# Refining a minibinder against a PilZ domain protein

The binder covers a stretch of beta strands on its target, a PilZ domain-containing protein from Pseudomonadota, along with nearby loops and part of a helix. This surface mixes hydrophobic side chains with polar and charged ones.

Target: MTNSSVERRKKTRLQCSEGFSASKLNNGTNEFELTSINYTHDGIALFKPQPLPDIDQFEISFDYVLDGETVRIERLPCAIVHVHDSDEGVMYGAAFKLEETSAKQIEDLIRIEEDIALKASMIV

Starting binder, 68 residues: SIREEMERTAQELLELARESGDPELEEDVEMFLQFFAVNFPDNEENIELRIRPMKVFMDAIEEKMRQQ

The two are predicted to dock like this:
Amino acid sequence: MTNSSVERRKKTRLQCSEGFSASKLNNGTNEFELTSINYTHDGIALFKPQPLPDIDQFEISFDYVLDGETVRIERLPCAIVHVHDSDEGVMYGAAFKLEETSAKQIEDLIRIEEDIALKASMIV
Amino acid sequence: SIREEMERTAQELLELARESGDPELEEDVEMFLQFFAVNFPDNEENIELRIRPMKVFMDAIEEKMRQQ
């Protein structure tokens, strides 16, 4: 109990000063905002309360705050590879098209993944 | 409370992934929960935002298990 109140509160210390912005998908005509709900350097899981309209190909943009620096991913080509529609909302799995992505942007995607893994290990 | 509901929902999601018998799915759920802990600090507004995606994930797992 005491350990829980002091050491387990690490999760609450990670407030607001870091992490993901909302993700923005652009299909060339429209821009949609979705909640980022999981991430690897290969792809991202997204949530929206209502389904997206007809979607095949996208570019995704999001910011990640890493130790006071903003790592900015802009117009990264991606494909929707998984969709789950339920009464509570819709979950999308998006795969990044890394072969169409600059080396710098790939490096940034990896930096983000490593930072999330590091911070997750500190919560435990 | 909302915090208690969030914690119960997260535990139910993890238990469901374990029942699936798929170790990759269990790892995916663990990464998902860790992602929220890192990126959505515990406050009243963020706790509520976690619950709906968790329920969608549970529904997806249940559907996947039915298709086996």

The binder's second helix lies against target F20, the strand around I37 and the helix carrying I116, K119 and A120. Its third helix covers target F47, H84, E88 and M91. All structures and binding effects here are computed predictions, not laboratory measurements.

Each variant is built on the parent sequence, meaning the best design so far. Replacements are always in the binder, and target residues are marked as such.

## 1. F32->L/E63->D

F32, in the second helix, rests on target I37, and E63, in the third, on target H84. The predicted call on F32->L/E63->D: worse. No reliable pose emerges. Both side chains shrink and may lose reach, but their effects can't be separated here.

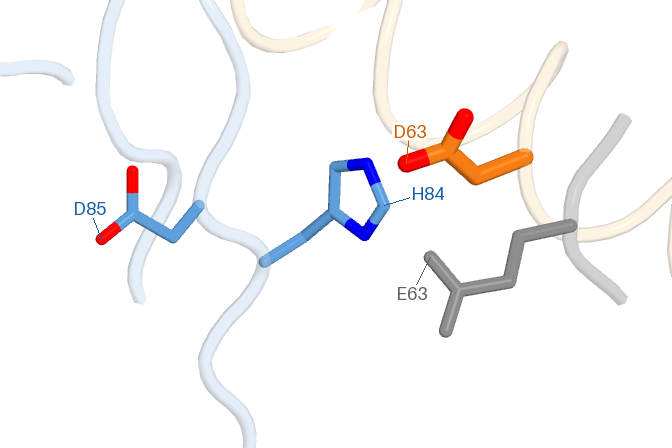
E63->D overlaid on the parent's pose near target H84 and D85, with the old side chain gray, the new one orange and target residues blue. Throughout, dashed lines are the polar contacts of just the one model drawn; the text counts only contacts that most of the models share.

## 2. F32->L

This time only the ring resting on target I37 is replaced. With F32->L in place, the target is predicted to be engaged less well than by the parent sequence. L32 finds no steady partner and the binder shifts: F36 and P53 leave target I37 while F57 moves onto it. In this background, the ring probably helps seat the helix.

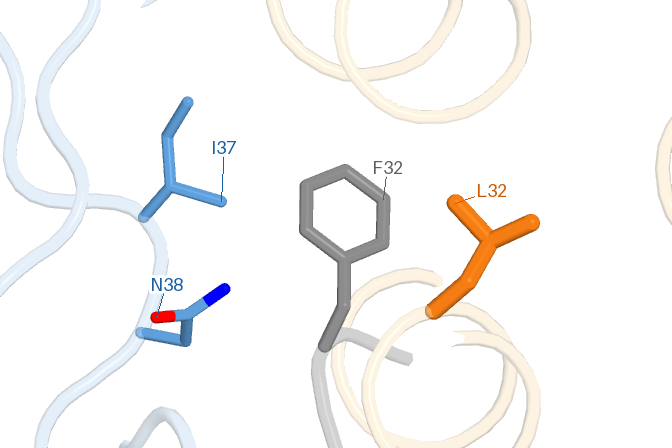
F32->L with target I37 and N38.

## 3. A60->S/E63->G

Both third-helix residues touch target H84, and A60 adds a backbone hydrogen bond to it. The predicted affinity of this variant comes out far behind the parent's. Its placement is uncertain. Serine and glycine favor helices less than the residues they replace, so this end of the helix may loosen.

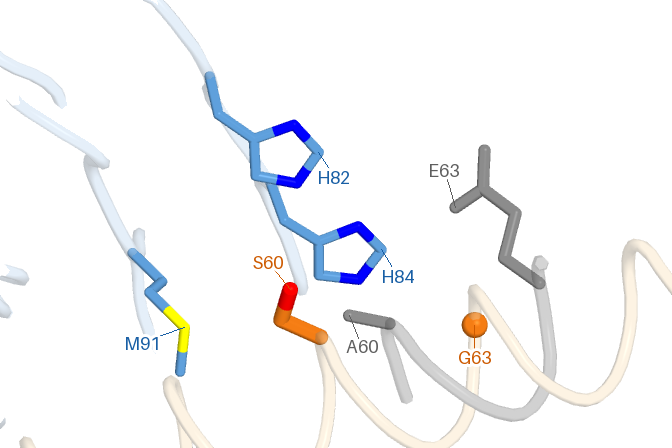
A60->S/E63->G overlaid on the parent's pose, with target H82, H84 and M91.

## 4. V38->I/F57->Y

V38 sits against target K119 and A120, and F57 against target M91. When it comes to this pair, modelled binding gets much worse. The additions are just a methylene and a hydroxyl, and without a dependable pose, contacts can't say which matters.

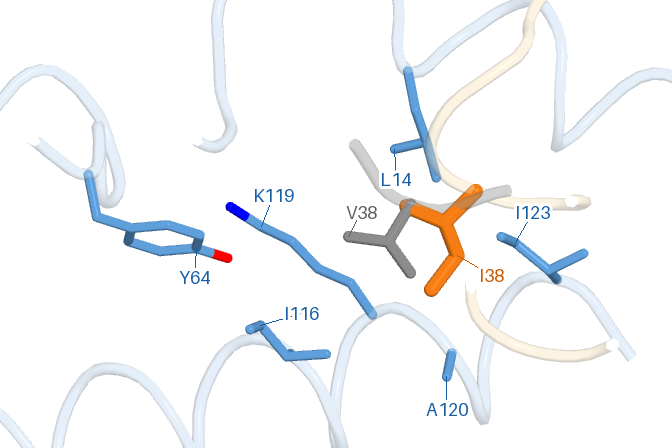
V38->I overlaid on the parent's pose, near target I116, K119, A120 and I123.

## 5. P53->V

P53 lies within the third helix, touching target I37 and F47. The predicted effect of P53->V is that binding gets stronger. Valine keeps both contacts, and binder L49 now reaches target F47, though V56 loses it. Valine restores the backbone NH that proline lacks, which plausibly steadies the helix while keeping the spot hydrophobic. This becomes the parent sequence.

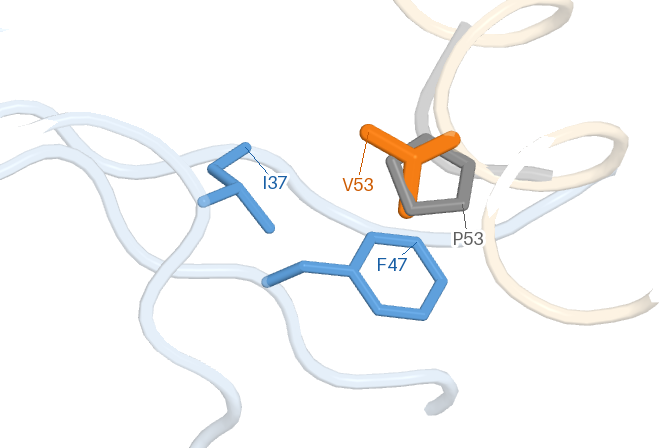
P53->V with target I37 and F47.

## 6. D28->T/A37->Y/N39->D/D59->H

In the second helix, D28 grazes target N38, A37 grazes target L14 and I123, and N39 lies on target F20. D59 hydrogen-bonds to target H84 and touches S86 beside it. As a result of these replacements, predicted affinity drops sharply. No clear pose remains. A charge against target F20 or a bulky ring at binder position 37 could be responsible, but neither is isolated.

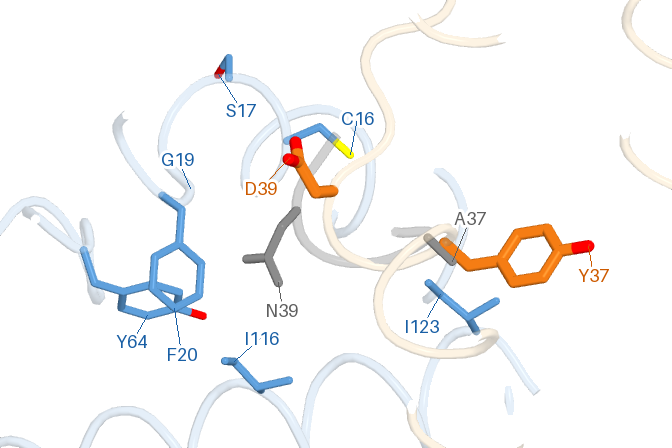
N39->D and A37->Y, near target F20, Y64, I116 and I123.

## 7. V56->I/E63->D

V56 contacts target E88, G89 and M91, while E63 leans on target H84. The computed call: about the same, so the parent stays. I56 adds target F47 and D63 still reaches target H84, but D59 slips off target S86. Both replacements may be nearly neutral, or they may offset each other.

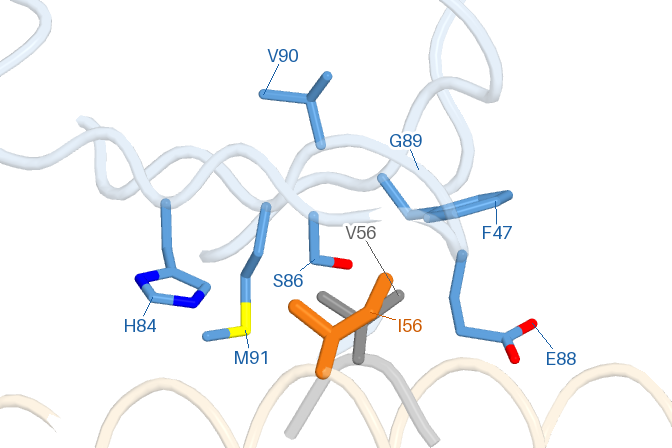
V56->I, near target F47, E88, G89 and M91.

## 8. F32->L/P41->A/V56->I/F57->Y

F32 touches target I37, loop residue P41 has no steady partner, V56 meets target E88, G89 and M91, and F57 shares that methionine. With all four replacements in place, the target is predicted to be engaged better than by the parent sequence.

L32 holds target I37, I56 adds target F47, and Y57 keeps its packing while hydrogen-bonding to target N38. A41 stays free, and F36, F40 and R52 each lose a contact. Tyrosine plausibly suits a spot with both greasy and polar neighbors, but no single replacement can take the credit. F32->L hurt alone, so it is either outweighed or better accommodated here. All four carry forward.

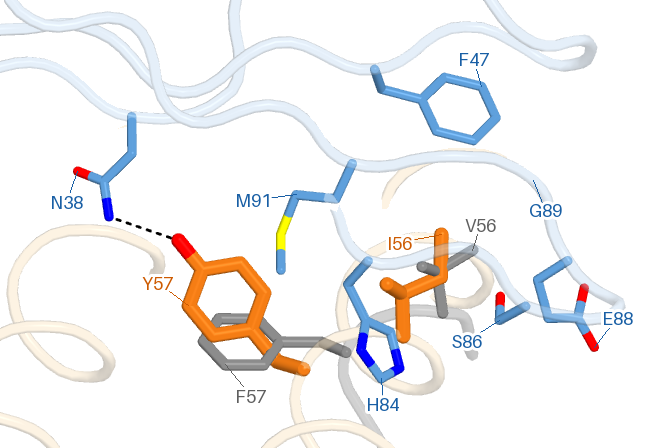
V56->I and F57->Y, near target N38, F47 and M91.

## 9. D28->Y/L32->S/A41->Q/R52->L

D28 makes a backbone hydrogen bond to target N38, L32 touches target I37, and A41 is free. R52 holds target E88 through a salt bridge and a hydrogen bond to its backbone. Set against the parent, this variant's predicted affinity comes out roughly even, and it isn't kept.

Y28 adds packing on target N38, S32 hydrogen-bonds to the backbone of target I37, Q41 meets target E18, and L52 lies on target F47 and E88. These gains seem to balance the lost polar bonds of R52, Y57 and D59.

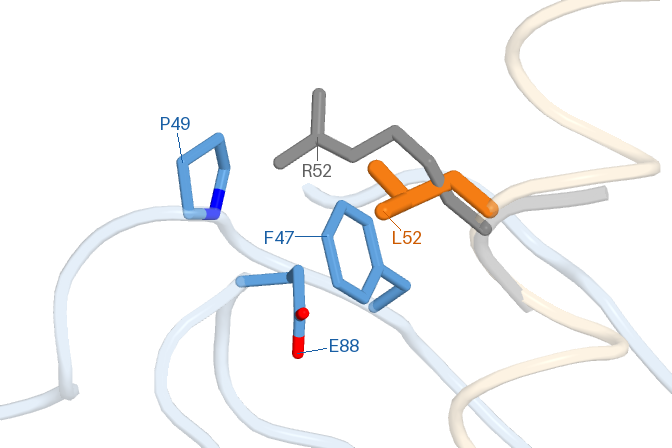
R52->L with target F47, P49 and E88.

## 10. V38->I

V38 nestles against target I116, K119 and A120. Now, with V38->I alone, modelled binding gets much worse. Isoleucine keeps those partners and adds target I123, but F35 loses target I116 and D28 loses its bond to target N38. The extra bulk probably wedges the second helix out of position. It may also explain variant 4.

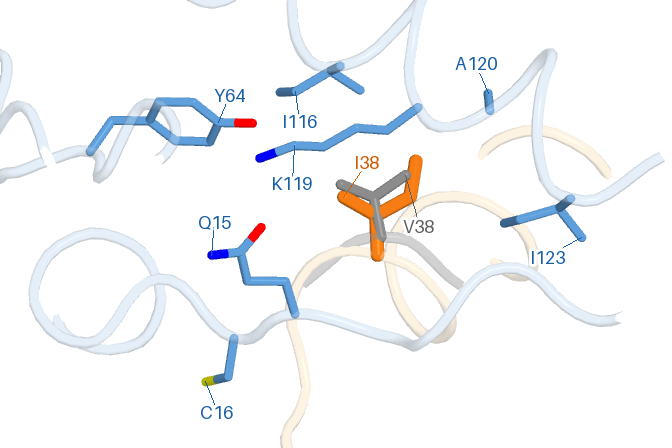
V38->I, near target I116, K119, A120 and I123.

## 11. A37->I/D42->K

A37 only brushes target I123, and loop residue D42 has no lasting contact. The expected effect is that binding gets far weaker. The binder can't be placed with confidence. A branched side chain may crowd position 37, or the charge reversal may disturb the loop.

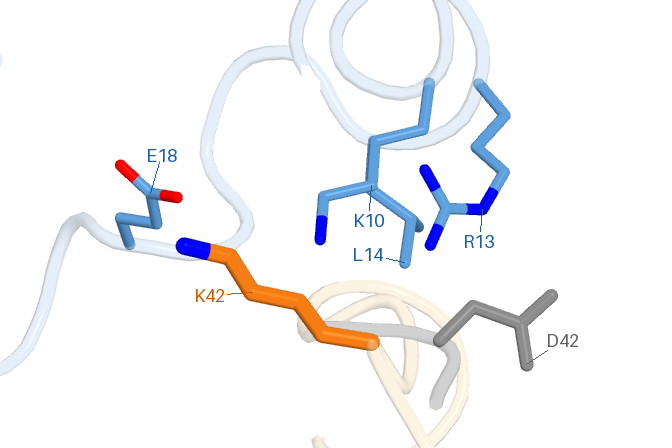
D42->K overlaid on the parent's pose, with target K10, R13, L14 and E18.

## 12. I56->R

I56 sits among target F47, E88, G89 and M91. As a result of I56->R, predicted affinity falls steeply, leaving no trustworthy pose. Although target E88 offers an opposite charge, a long, charged side chain probably can't replace compact hydrophobic packing against target F47 and M91.

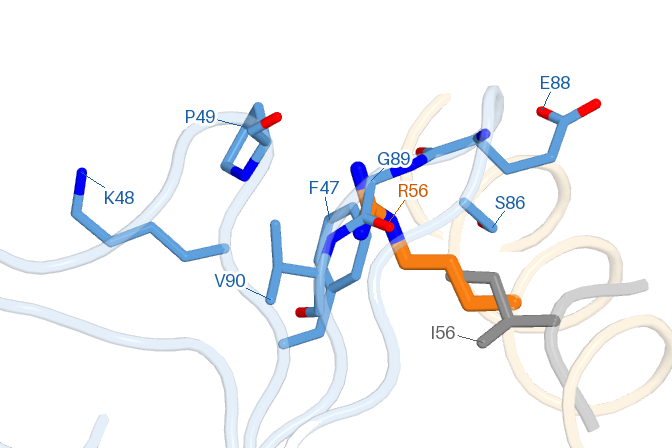
I56->R overlaid on the parent's pose, near target F47, S86, E88 and G89.

## 13. F35->M/F40->I

F35 is surrounded by target F20, S36, I37, N38, Y39 and I116. Loop residue F40 skims target S17 and T35 through I37. The predicted call: far worse. No convincing pose is found. The F35 ring is the natural suspect, since flexible methionine can't reproduce its flat surface, but F40 changes too.

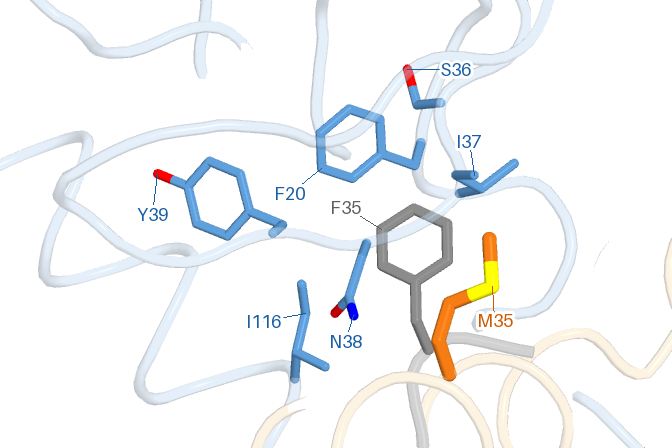
F35->M overlaid on the parent's pose, near target F20, I37, Y39 and I116.

## 14. F40->L/D42->L

In the loop, F40 lightly touches target S17 and T35 through I37, and D42 has no steady partner. With both leucines in place, the target is predicted to be engaged far less well than by the parent. Neither makes a lasting contact. Elsewhere, D28 and R52 lose hydrogen bonds and L32 leaves target I37, although R52 regains target F47. The loop may help align the two helices.

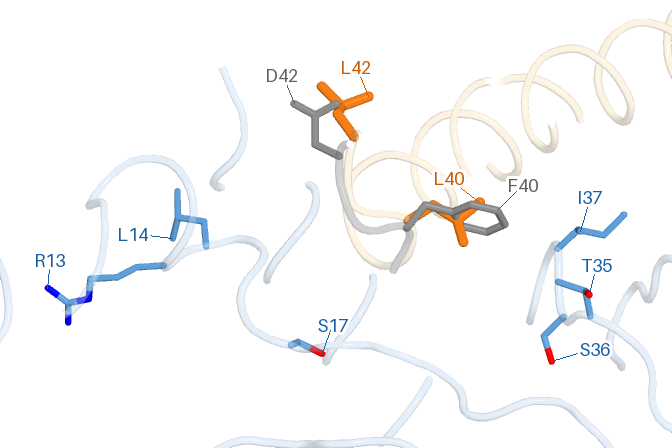
F40->L/D42->L, near target R13, S17, T35 and I37.

## 15. F35->L/V38->S/F40->Y/D42->N

F35 fills its site by target F20 and Y39, V38 meets the target helix, F40 skims the strand around target S36, and D42 is free. The computed affinity of this variant comes out far behind the parent's. Its pose is unresolved. Shrinking F35 and making position 38 polar probably removes important hydrophobic packing, though the loop replacements may contribute.

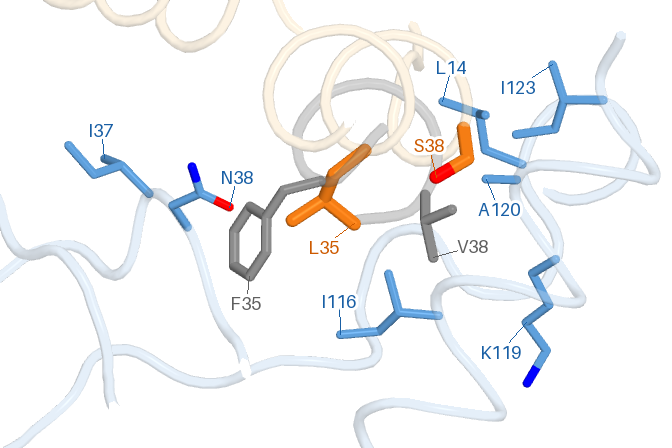
F35->L and V38->S overlaid on the parent's pose, near target I37, I116, K119 and A120.

## 16. M31->I/V38->W/K55->F/E63->Q

M31 touches target T40, V38 target I116, K119 and A120, and K55 target E88, while E63 brushes target H84. When it comes to this set, predicted binding gets much worse, with no settled pose. Since even isoleucine seems too big at position 38, tryptophan is the likeliest cause among the four.

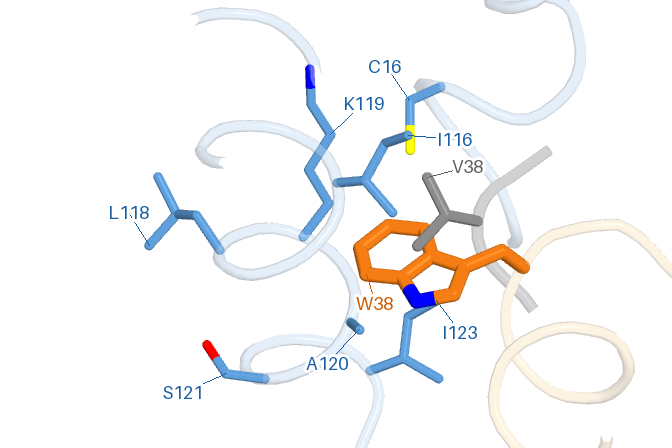
V38->W overlaid on the parent's pose, near target I116, K119, A120 and I123.

## 17. M31->G/D59->E

M31 rests on target T40, and D59 hydrogen-bonds to target H84. The expected effect is that binding gets stronger. E59 bonds to both target H84 and S86, I56 gains those same two partners, and A41 reaches target E18. G31 only grazes target N38. Glutamate's extra reach may be the reason, or removing methionine may let the binder settle closer. Both replacements enter the parent sequence.

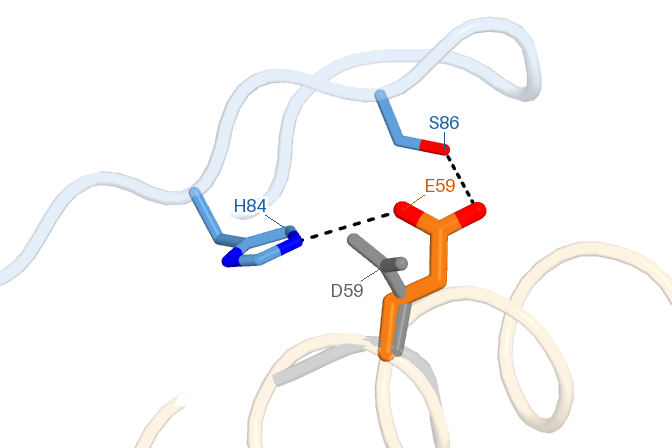
D59->E with target H84 and S86.

## 18. N46->I

N46, early in the third helix, has no steady contact with the target. As a result of N46->I, computed affinity decreases greatly, and the pose becomes unreliable. Interface contacts don't explain this. Asparagine may support the turn from loop into helix through hydrogen bonds that isoleucine's side chain can't make.

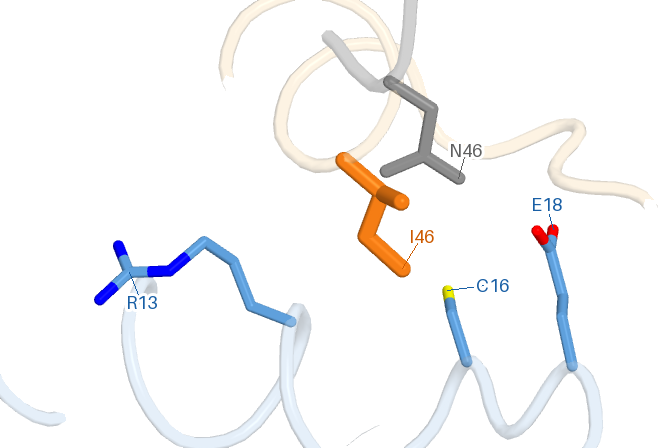
N46->I with target R13, C16 and E18.

## 19. F35->I/F40->M/E45->L/E63->A

F35 contacts target F20, S36 through Y39 and I116. F40 skims target E18 and T35 through I37, E45 is free, and E63 brushes target H84. The predicted call: far worse. No pose can be trusted. Losing the F35 ring is again a plausible cause, but every variant that replaces it also replaces F40.

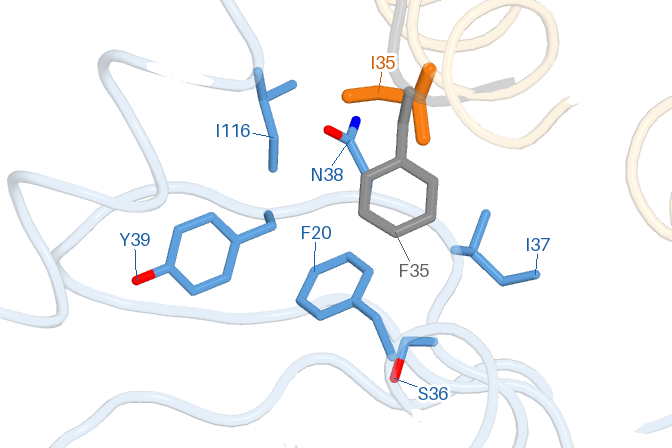
F35->I, near target F20, I37, Y39 and I116.

## What this target wants from a binder

The best design is variant 17: SIREEMERTAQELLELARESGDPELEEDVEGLLQFFAVNFADNEENIELRIRVMKIYMEAIEEKMRQQ

It carries M31->G/F32->L/P41->A/P53->V/V56->I/F57->Y/D59->E and is predicted to bind far better than the start, with a confidently modelled interface.

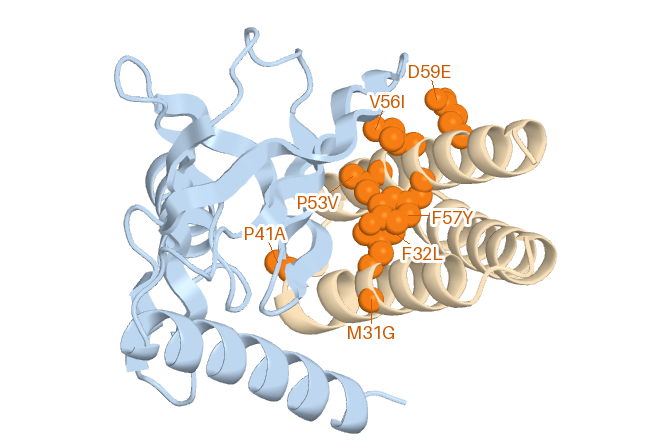
The whole final complex, with the target pale blue, the binder pale orange and side chains that differ from the start as orange spheres.

On the binder's second helix, the predictions favor an aromatic F35 among target F20, Y39 and I116, and a compact valine at 38 against the target helix. Position 32, over target I37, depends on context.

On the third helix, they favor valine over proline at 53 and a branched hydrophobic residue at 56, together covering target I37, F47 and M91. Polar contacts surround that core: Y57 to target N38, E59 to target H84 and S86, and R52 to target E88. None of those three is tested alone, and R52 appears replaceable when other contacts compensate.

The clearest things the predictions disfavor are extra bulk at 38, arginine at 56 and isoleucine at 46. Combined replacements also argue for keeping A37, F40 and D42, and against pairing serine at 60 with glycine at 63. A residue with little target contact isn't necessarily free to change.